# Substitutions in a minibinder against a DUF1492 domain-containing protein

A helical phenylalanine, set among tyrosines, arginines and lysines, marks this site on a DUF1492 domain-containing protein from Eubacteriales. A 77-residue minibinder meets it mainly through its strands and a connecting loop. All structures and binding changes here come from computer prediction, not measurement.

Target: MPDTRPINEKKYNISKHRFLELKHHCMQYQEWRRELATLTDTVKAIEYGKEGQGSPPQGSATEQLAIKRMELEQKCKTIEQTAIETDAELYQWILEGVTSDYATYRYLRDAKGMPCCKNVYYEQRRRFYWLLSKKI

Starting binder: MEIFHIEKEIDVYVSKFEKLKNDPNFQQEMKEYVAKKEGLDIKTVVLVDEEVDFNILTFYFESNGKYYILSVFGKDD

Predicted structure:
Amino acid sequence: MPDTRPINEKKYNISKHRFLELKHHCMQYQEWRRELATLTDTVKAIEYGKEGQGSPPQGSATEQLAIKRMELEQKCKTIEQTAIETDAELYQWILEGVTSDYATYRYLRDAKGMPCCKNVYYEQRRRFYWLLSKKI
Amino acid sequence: MEIFHIEKEIDVYVSKFEKLKNDPNFQQEMKEYVAKKEGLDIKTVVLVDEEVDFNILTFYFESNGKYYILSVFGKDD
Repeated sequence: MPDTRPINEKKYNISKHRFLELKHHCMQYQEWRRELATLTDTVKAIEYGKEGQGSPPQGSATEQLAIKRMELEQKCKTIEQTAIETDAELYQWILEGVTSDYATYRYLRDAKGMPCCKNVYYEQRRRFYWLLSKKI
Repeated sequence: MEIFHIEKEIDVYVSKFEKLKNDPNFQQEMKEYVAKKEGLDIKTVVLVDEEVDFNILTFYFESNGKYYILSVFGKDD
């Protein structure tokens, strides 16, 4: 019998609308990082204020800010951790590539020094989105 | 860097996108489409990258220091 096996034609499969959702989710990463910096400064300013007397009110603005900060931190961490899980050597370039419109393979290789070929990068980029789809 | 996003729908099944991605005739058609739509001299338009991410075929063009990102959508199988 000839030793021919079918070639796997698909590695990862995500529906069109699911992929668009994941893509747009990651495009918000830089906005979330900026918002986190602002919230961190605001929380620190409140903590350095005068020592309060008595019990703080329930549902205070400080508690709401801390909750929002934690939510944004988790969103950013999930994207960052997914990039690392995808490829520990390439994760910084993968992270930039999935969070920036302009970050094609050519840009990442030539301007950012990414040490892989085009096919490897785009395979890892697809792996990133597939892994992210399991987490969000 | 200045980036422009262009979208185009075509009457082709998504399962054909991997073949179209590498088809020089289709690449030239998409280059001409972007040049016409954005008012560019086609001689200045360079295809710098192309990819199929799941169901979207994307072409990245550069012209005069600007990026033109063409997202091509097709029919679901």

Initially, the binder's second strand presents the acidic Asp49, Glu50, Glu51 and Asp53 to target Lys118, Tyr122 and Arg125. In the following loop, binder Phe54 rests against target Phe19. Each mutant is compared with the working design, meaning the best variant so far.

## Glu51Ile/Tyr67Phe

Glu51Ile/Tyr67Phe is computed to be favorable and becomes the working design. Binder position 51 gives up its salt bridge to target Arg125 but stays against Tyr122. On the fourth strand, Phe67 keeps the contact with target Tyr102 and adds Thr104. Nonpolar packing may outweigh the lost charge pair, though neither substitution is tested alone.

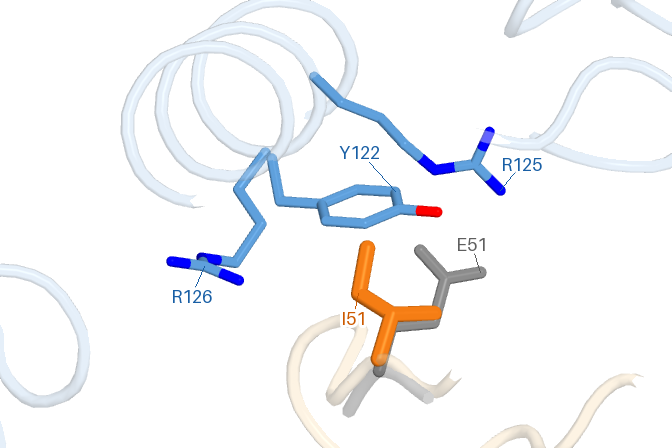
Glu51Ile, with the old side chain gray, the new one orange, and target Tyr122, Arg125 and Arg126 blue. Only one of the repeated predictions is pictured each time, with dashes for its possible hydrogen bonds; the text goes by what most predictions agree on, which may be fewer bonds.

## Met1Glu/Glu18Phe

Met1Glu/Glu18Phe is computed to be unfavorable and is dropped. Position 1 has no lasting target contact in either form. In the binder's first helix, Phe18 lies against target Arg126, which the glutamate only grazes, but binder Ile3 loses target Asp101. That distant loss may offset the local gain.

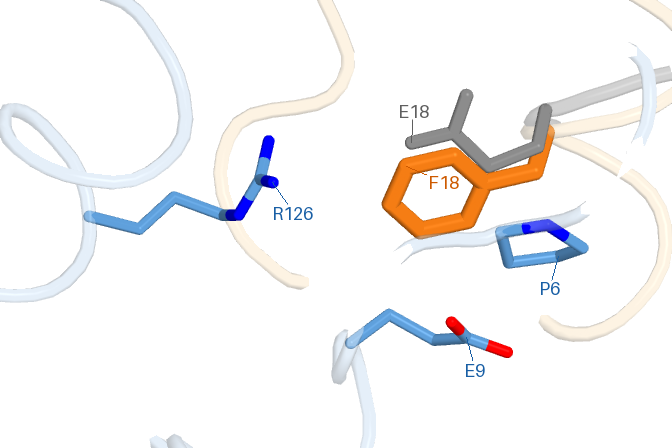
Glu18Phe beside target Pro6, Glu9 and Arg126.

## Phe54Arg

Phe54Arg is computed to be strongly unfavorable, so phenylalanine stays. Its ring nestles among target Tyr12, Ile14, Phe19, Arg126 and Tyr129, whereas the mutant cannot be placed reliably. A positive charge probably suits this largely nonpolar pocket poorly, especially with an arginine in its wall.

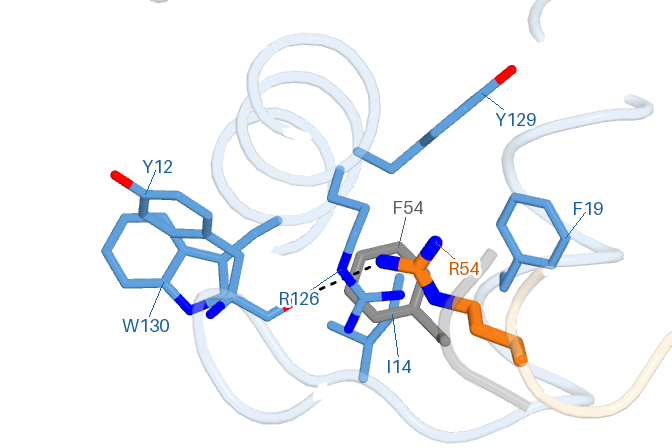
Phe54Arg among target Tyr12, Ile14, Phe19, Arg126, Tyr129 and Trp130.

## Asn55Phe

Asn55Phe is computed to be neutral and is not kept. This loop asparagine hydrogen-bonds to the backbone of target Ile14 and touches Lys16, while phenylalanine leans on target Ser15 and Lys16. Exchanging the hydrogen bond for packing appears to be an even trade.

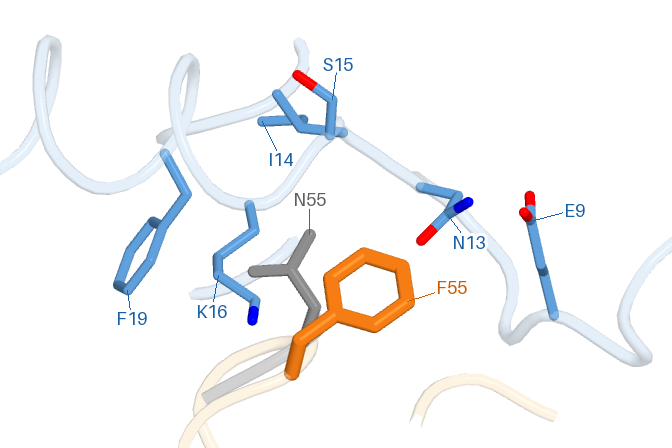
Asn55Phe near target Ile14, Ser15 and Lys16.

## Phe54Ile/Phe73Gln

The pair Phe54Ile/Phe73Gln is computed to be unfavorable, and both rings remain. Ile54 still reaches target Ile14, Phe19 and Arg126, but not Tyr12 or Tyr129. On the fourth strand, Phe73 covers target Lys16 and Leu20, while glutamine merely brushes Lys16. Either loss of packing could be responsible.

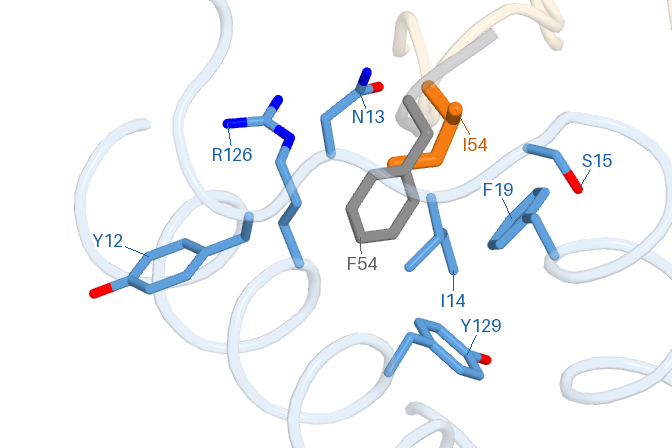
Phe54Ile with target Tyr12, Ile14, Phe19, Arg126 and Tyr129.

## Val48Gln/Asp53Arg

Val48Gln/Asp53Arg is computed to be highly unfavorable and is discarded. In the working design, Val48 skims target Arg106, and Asp53 touches target Phe19 while pairing with Arg125. The mutant gives no trustworthy complex. Repulsion between binder Arg53 and target Arg125 is plausible, but the glutamine may contribute.

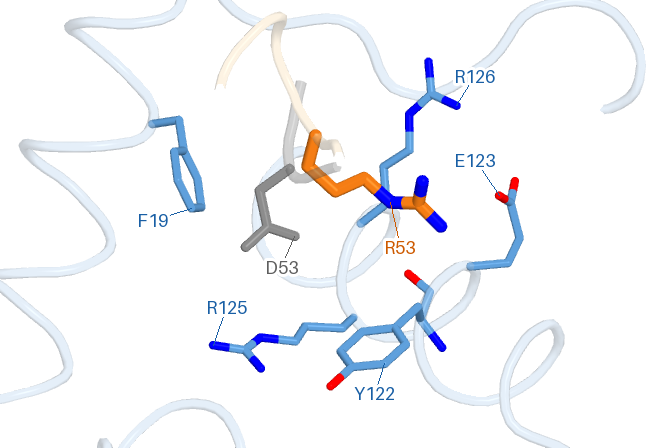
Asp53Arg near target Phe19, Tyr122, Arg125 and Arg126.

## Asp49Pro/Ile51Thr

Computed to be strongly unfavorable, Asp49Pro/Ile51Thr is set aside. Binder Asp49 contacts target Thr104, forms a salt bridge with Lys118, and hydrogen-bonds to Tyr122 and the Tyr105 backbone. The mutant's placement is uncertain, but proline cannot supply those polar bonds and may distort the strand. Threonine also offers target Tyr122 less nonpolar surface than Ile51 does.

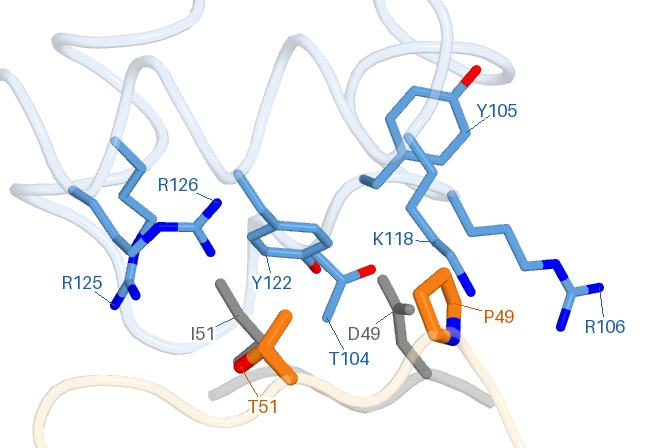
Asp49Pro/Ile51Thr with target Thr104, Tyr105, Lys118 and Tyr122.

## Val52His/Ile69Lys

Val52His/Ile69Lys is computed to be very unfavorable, leaving the working design unchanged. Val52 on the second strand hardly reaches target Arg126, while Ile69 on the fourth rests on target Asp101. Without a dependable mutant structure, the contacts cannot show which substitution does the damage.

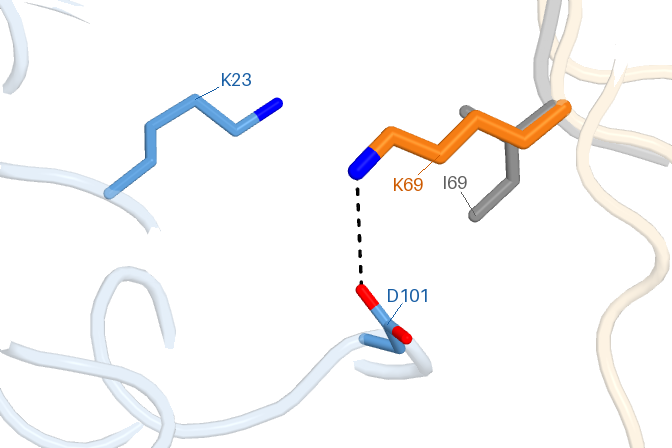
Ile69Lys near target Lys23 and Asp101.

## Ile69Arg

Ile69Arg is computed to be unfavorable, so isoleucine is retained. Arginine turns the packing contact with target Asp101 into a salt bridge, but also approaches target Lys23. Repulsion there, along with the cost of shedding water from a charged group, may exceed the bridge's benefit.

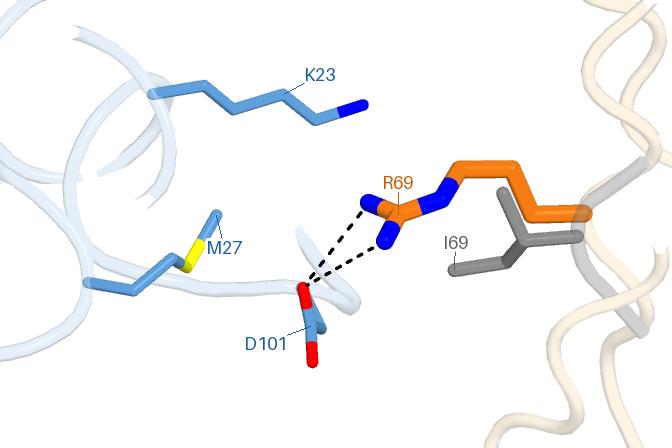
Ile69Arg with target Lys23, Met27 and Asp101.

## Glu9Lys/Asp53Val

Glu9Lys/Asp53Val is computed to be unfavorable and goes no further. It removes the acids from salt bridges joining binder Glu9, on the first strand, to target Lys16 and binder Asp53 to target Arg125. No reliable arrangement emerges, so a poorer charge match with this basic surface is only an inference.

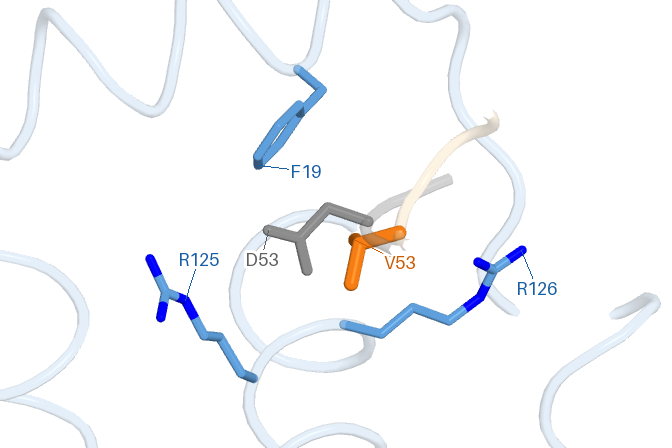
Asp53Val beside target Phe19, Arg125 and Arg126.

## Asp53Met

Asp53Met is computed to be favorable and joins the working design. Methionine forfeits the salt bridge to target Arg125 but packs against that residue, keeps Phe19, and adds Tyr122 and Tyr129. Binder Val48 also settles against target Arg106. A flexible, nonpolar chain seems to fit between these rings better than a short acid does. Arginine has a hydrocarbon stem, so its neighbor need not be negative.

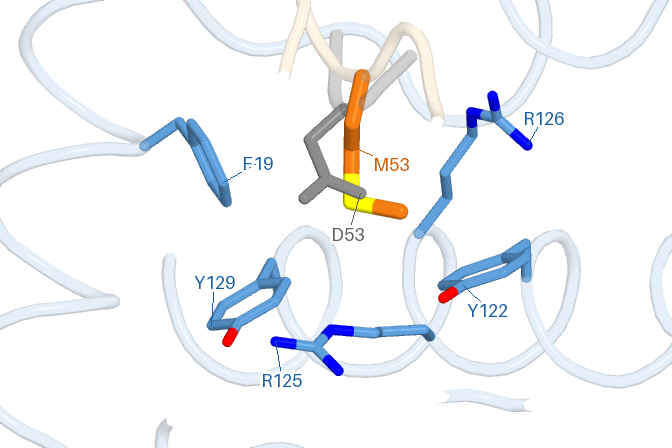
Asp53Met among target Phe19, Tyr122, Arg125, Arg126 and Tyr129.

## Val52Arg

Val52Arg is computed to be strongly unfavorable and is rejected. Where valine only grazes target Arg126, arginine hydrogen-bonds to it through the binder backbone and forms a salt bridge with target Glu9. Binder Phe54 gains target Tyr12, binder Val48 swaps packing on target Arg106 for a backbone hydrogen bond, and binder Met53 loses target Tyr122. That last loss may matter, but the contacts do not explain so large a penalty.

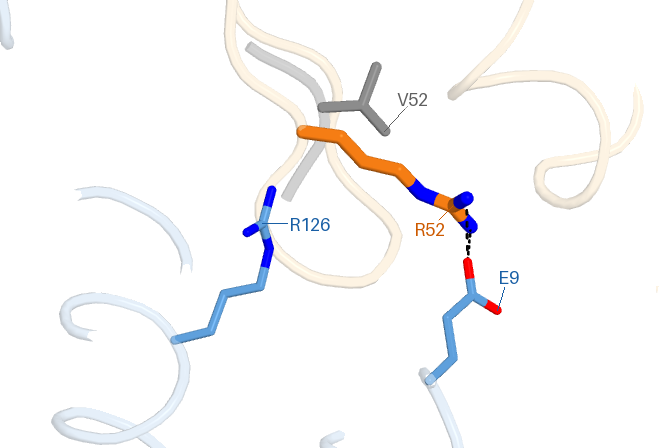
Val52Arg with target Glu9 and Arg126.

## Met53Trp/Phe73Glu

Together, Met53Trp/Phe73Glu are computed to be highly unfavorable, and neither is kept. Trp53 adds target Arg126 to methionine's contacts, and Glu73 replaces packing on target Lys16 with a salt bridge. However, binder Phe54 loses target Tyr129, binder Val48 loses target Arg106, and binder Asp49 trades its hydrogen bond to target Tyr122 for one to the Arg106 backbone. The bulky indole may displace its neighbors, although removing the Phe73 ring could also be costly.

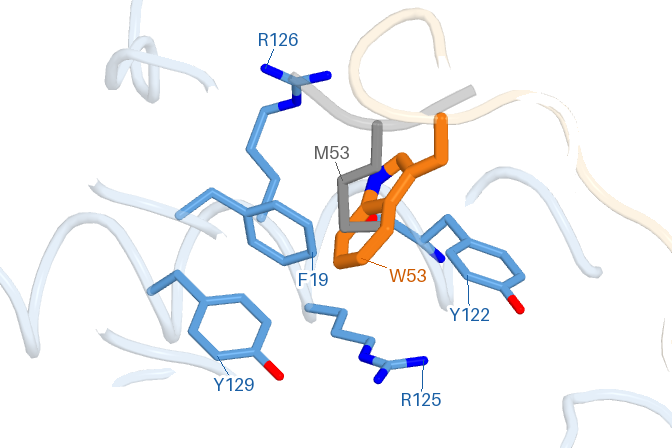
Met53Trp among target Phe19, Tyr122, Arg125, Arg126 and Tyr129.

## Ile56Val/Ser71Met

Ile56Val/Ser71Met is computed to be favorable, and both substitutions carry forward. On the third strand, the smaller Val56 keeps target Lys16 and Phe19 but releases Leu20. On the fourth, Met71 lightly touches target Leu20, where serine has no stable contact, and binder Phe73 now packs there too. The gain may reflect shared repacking around this leucine.

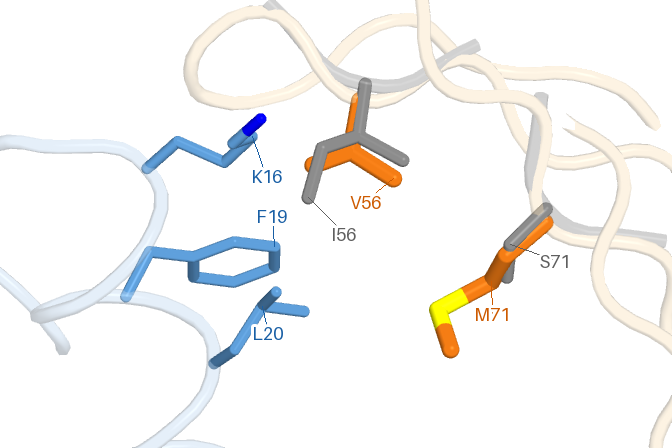
Ile56Val/Ser71Met beside target Lys16, Phe19 and Leu20.

## Val34Leu

For Val34Leu the computed effect is negligible, and valine stays. Neither side chain at this position in the binder's second helix makes sustained contact with the target, which fits the outcome.

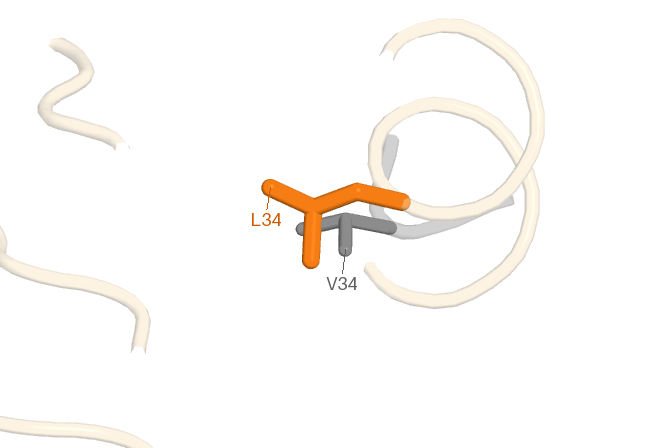
Val34Leu, with no target residue close enough to draw.

## Ile51Glu/Phe67Met

Ile51Glu/Phe67Met is computed to be roughly neutral and is not adopted. Glu51 lies on target Tyr122 as isoleucine does, without recovering its original salt bridge. Met67 keeps target Tyr102 but loses Thr104, and binder Met53 loses target Tyr129. These contacts seem dispensable here, unless the substitutions offset each other.

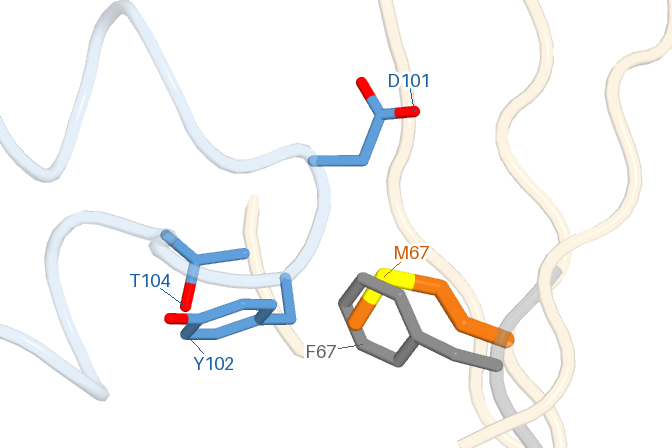
Phe67Met near target Asp101, Tyr102 and Thr104.

## Glu51Ile/Asp53Met/Ile56Val/Tyr67Phe/Ser71Met

The best design of the series combines these substitutions. It is computed to be far more favorable than the start, with a confidently predicted interface.

Final binder: MEIFHIEKEIDVYVSKFEKLKNDPNFQQEMKEYVAKKEGLDIKTVVLVDEIVMFNVLTFYFESNGKFYILMVFGKDD

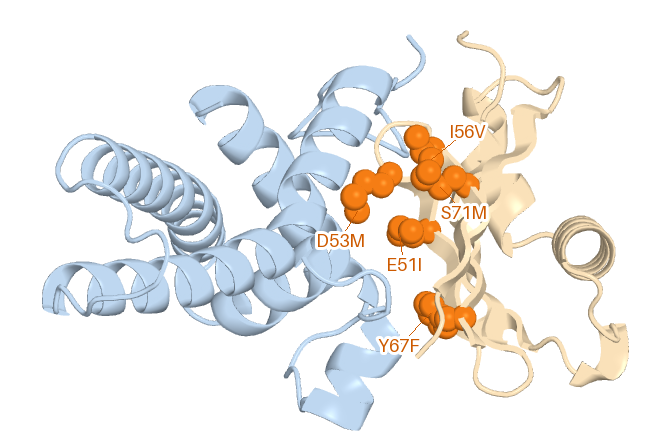
The final complex, with the target pale blue, the binder pale orange, and side chains that differ from the start as orange spheres.

## What this target wants

The predictions favor a nonpolar center around target Phe19: an aromatic ring at binder position 54, flexible methionine at 53, and the combination of Val56, Met71 and Phe73 toward target Lys16 and Leu20. Beside it, the preferred design keeps acids at 49 and 50 for target Lys118, with Asp49 also supplying hydrogen bonds. Binder Ile3, His5, Tyr60, Phe67 and Ile69 cover the target loop from Asp101 to Thr104. Positions 51 and 67 appear to allow some variety.

The predictions disfavor arginine at binder positions 52, 54 and 69, even where it forms a salt bridge. Indeed, every mutant that adds arginine or lysine fares worse against this basic site. Proline at 49, isoleucine at 54, tryptophan or valine at 53, and polar residues at 73 also look worth avoiding, although that evidence comes only from paired substitutions.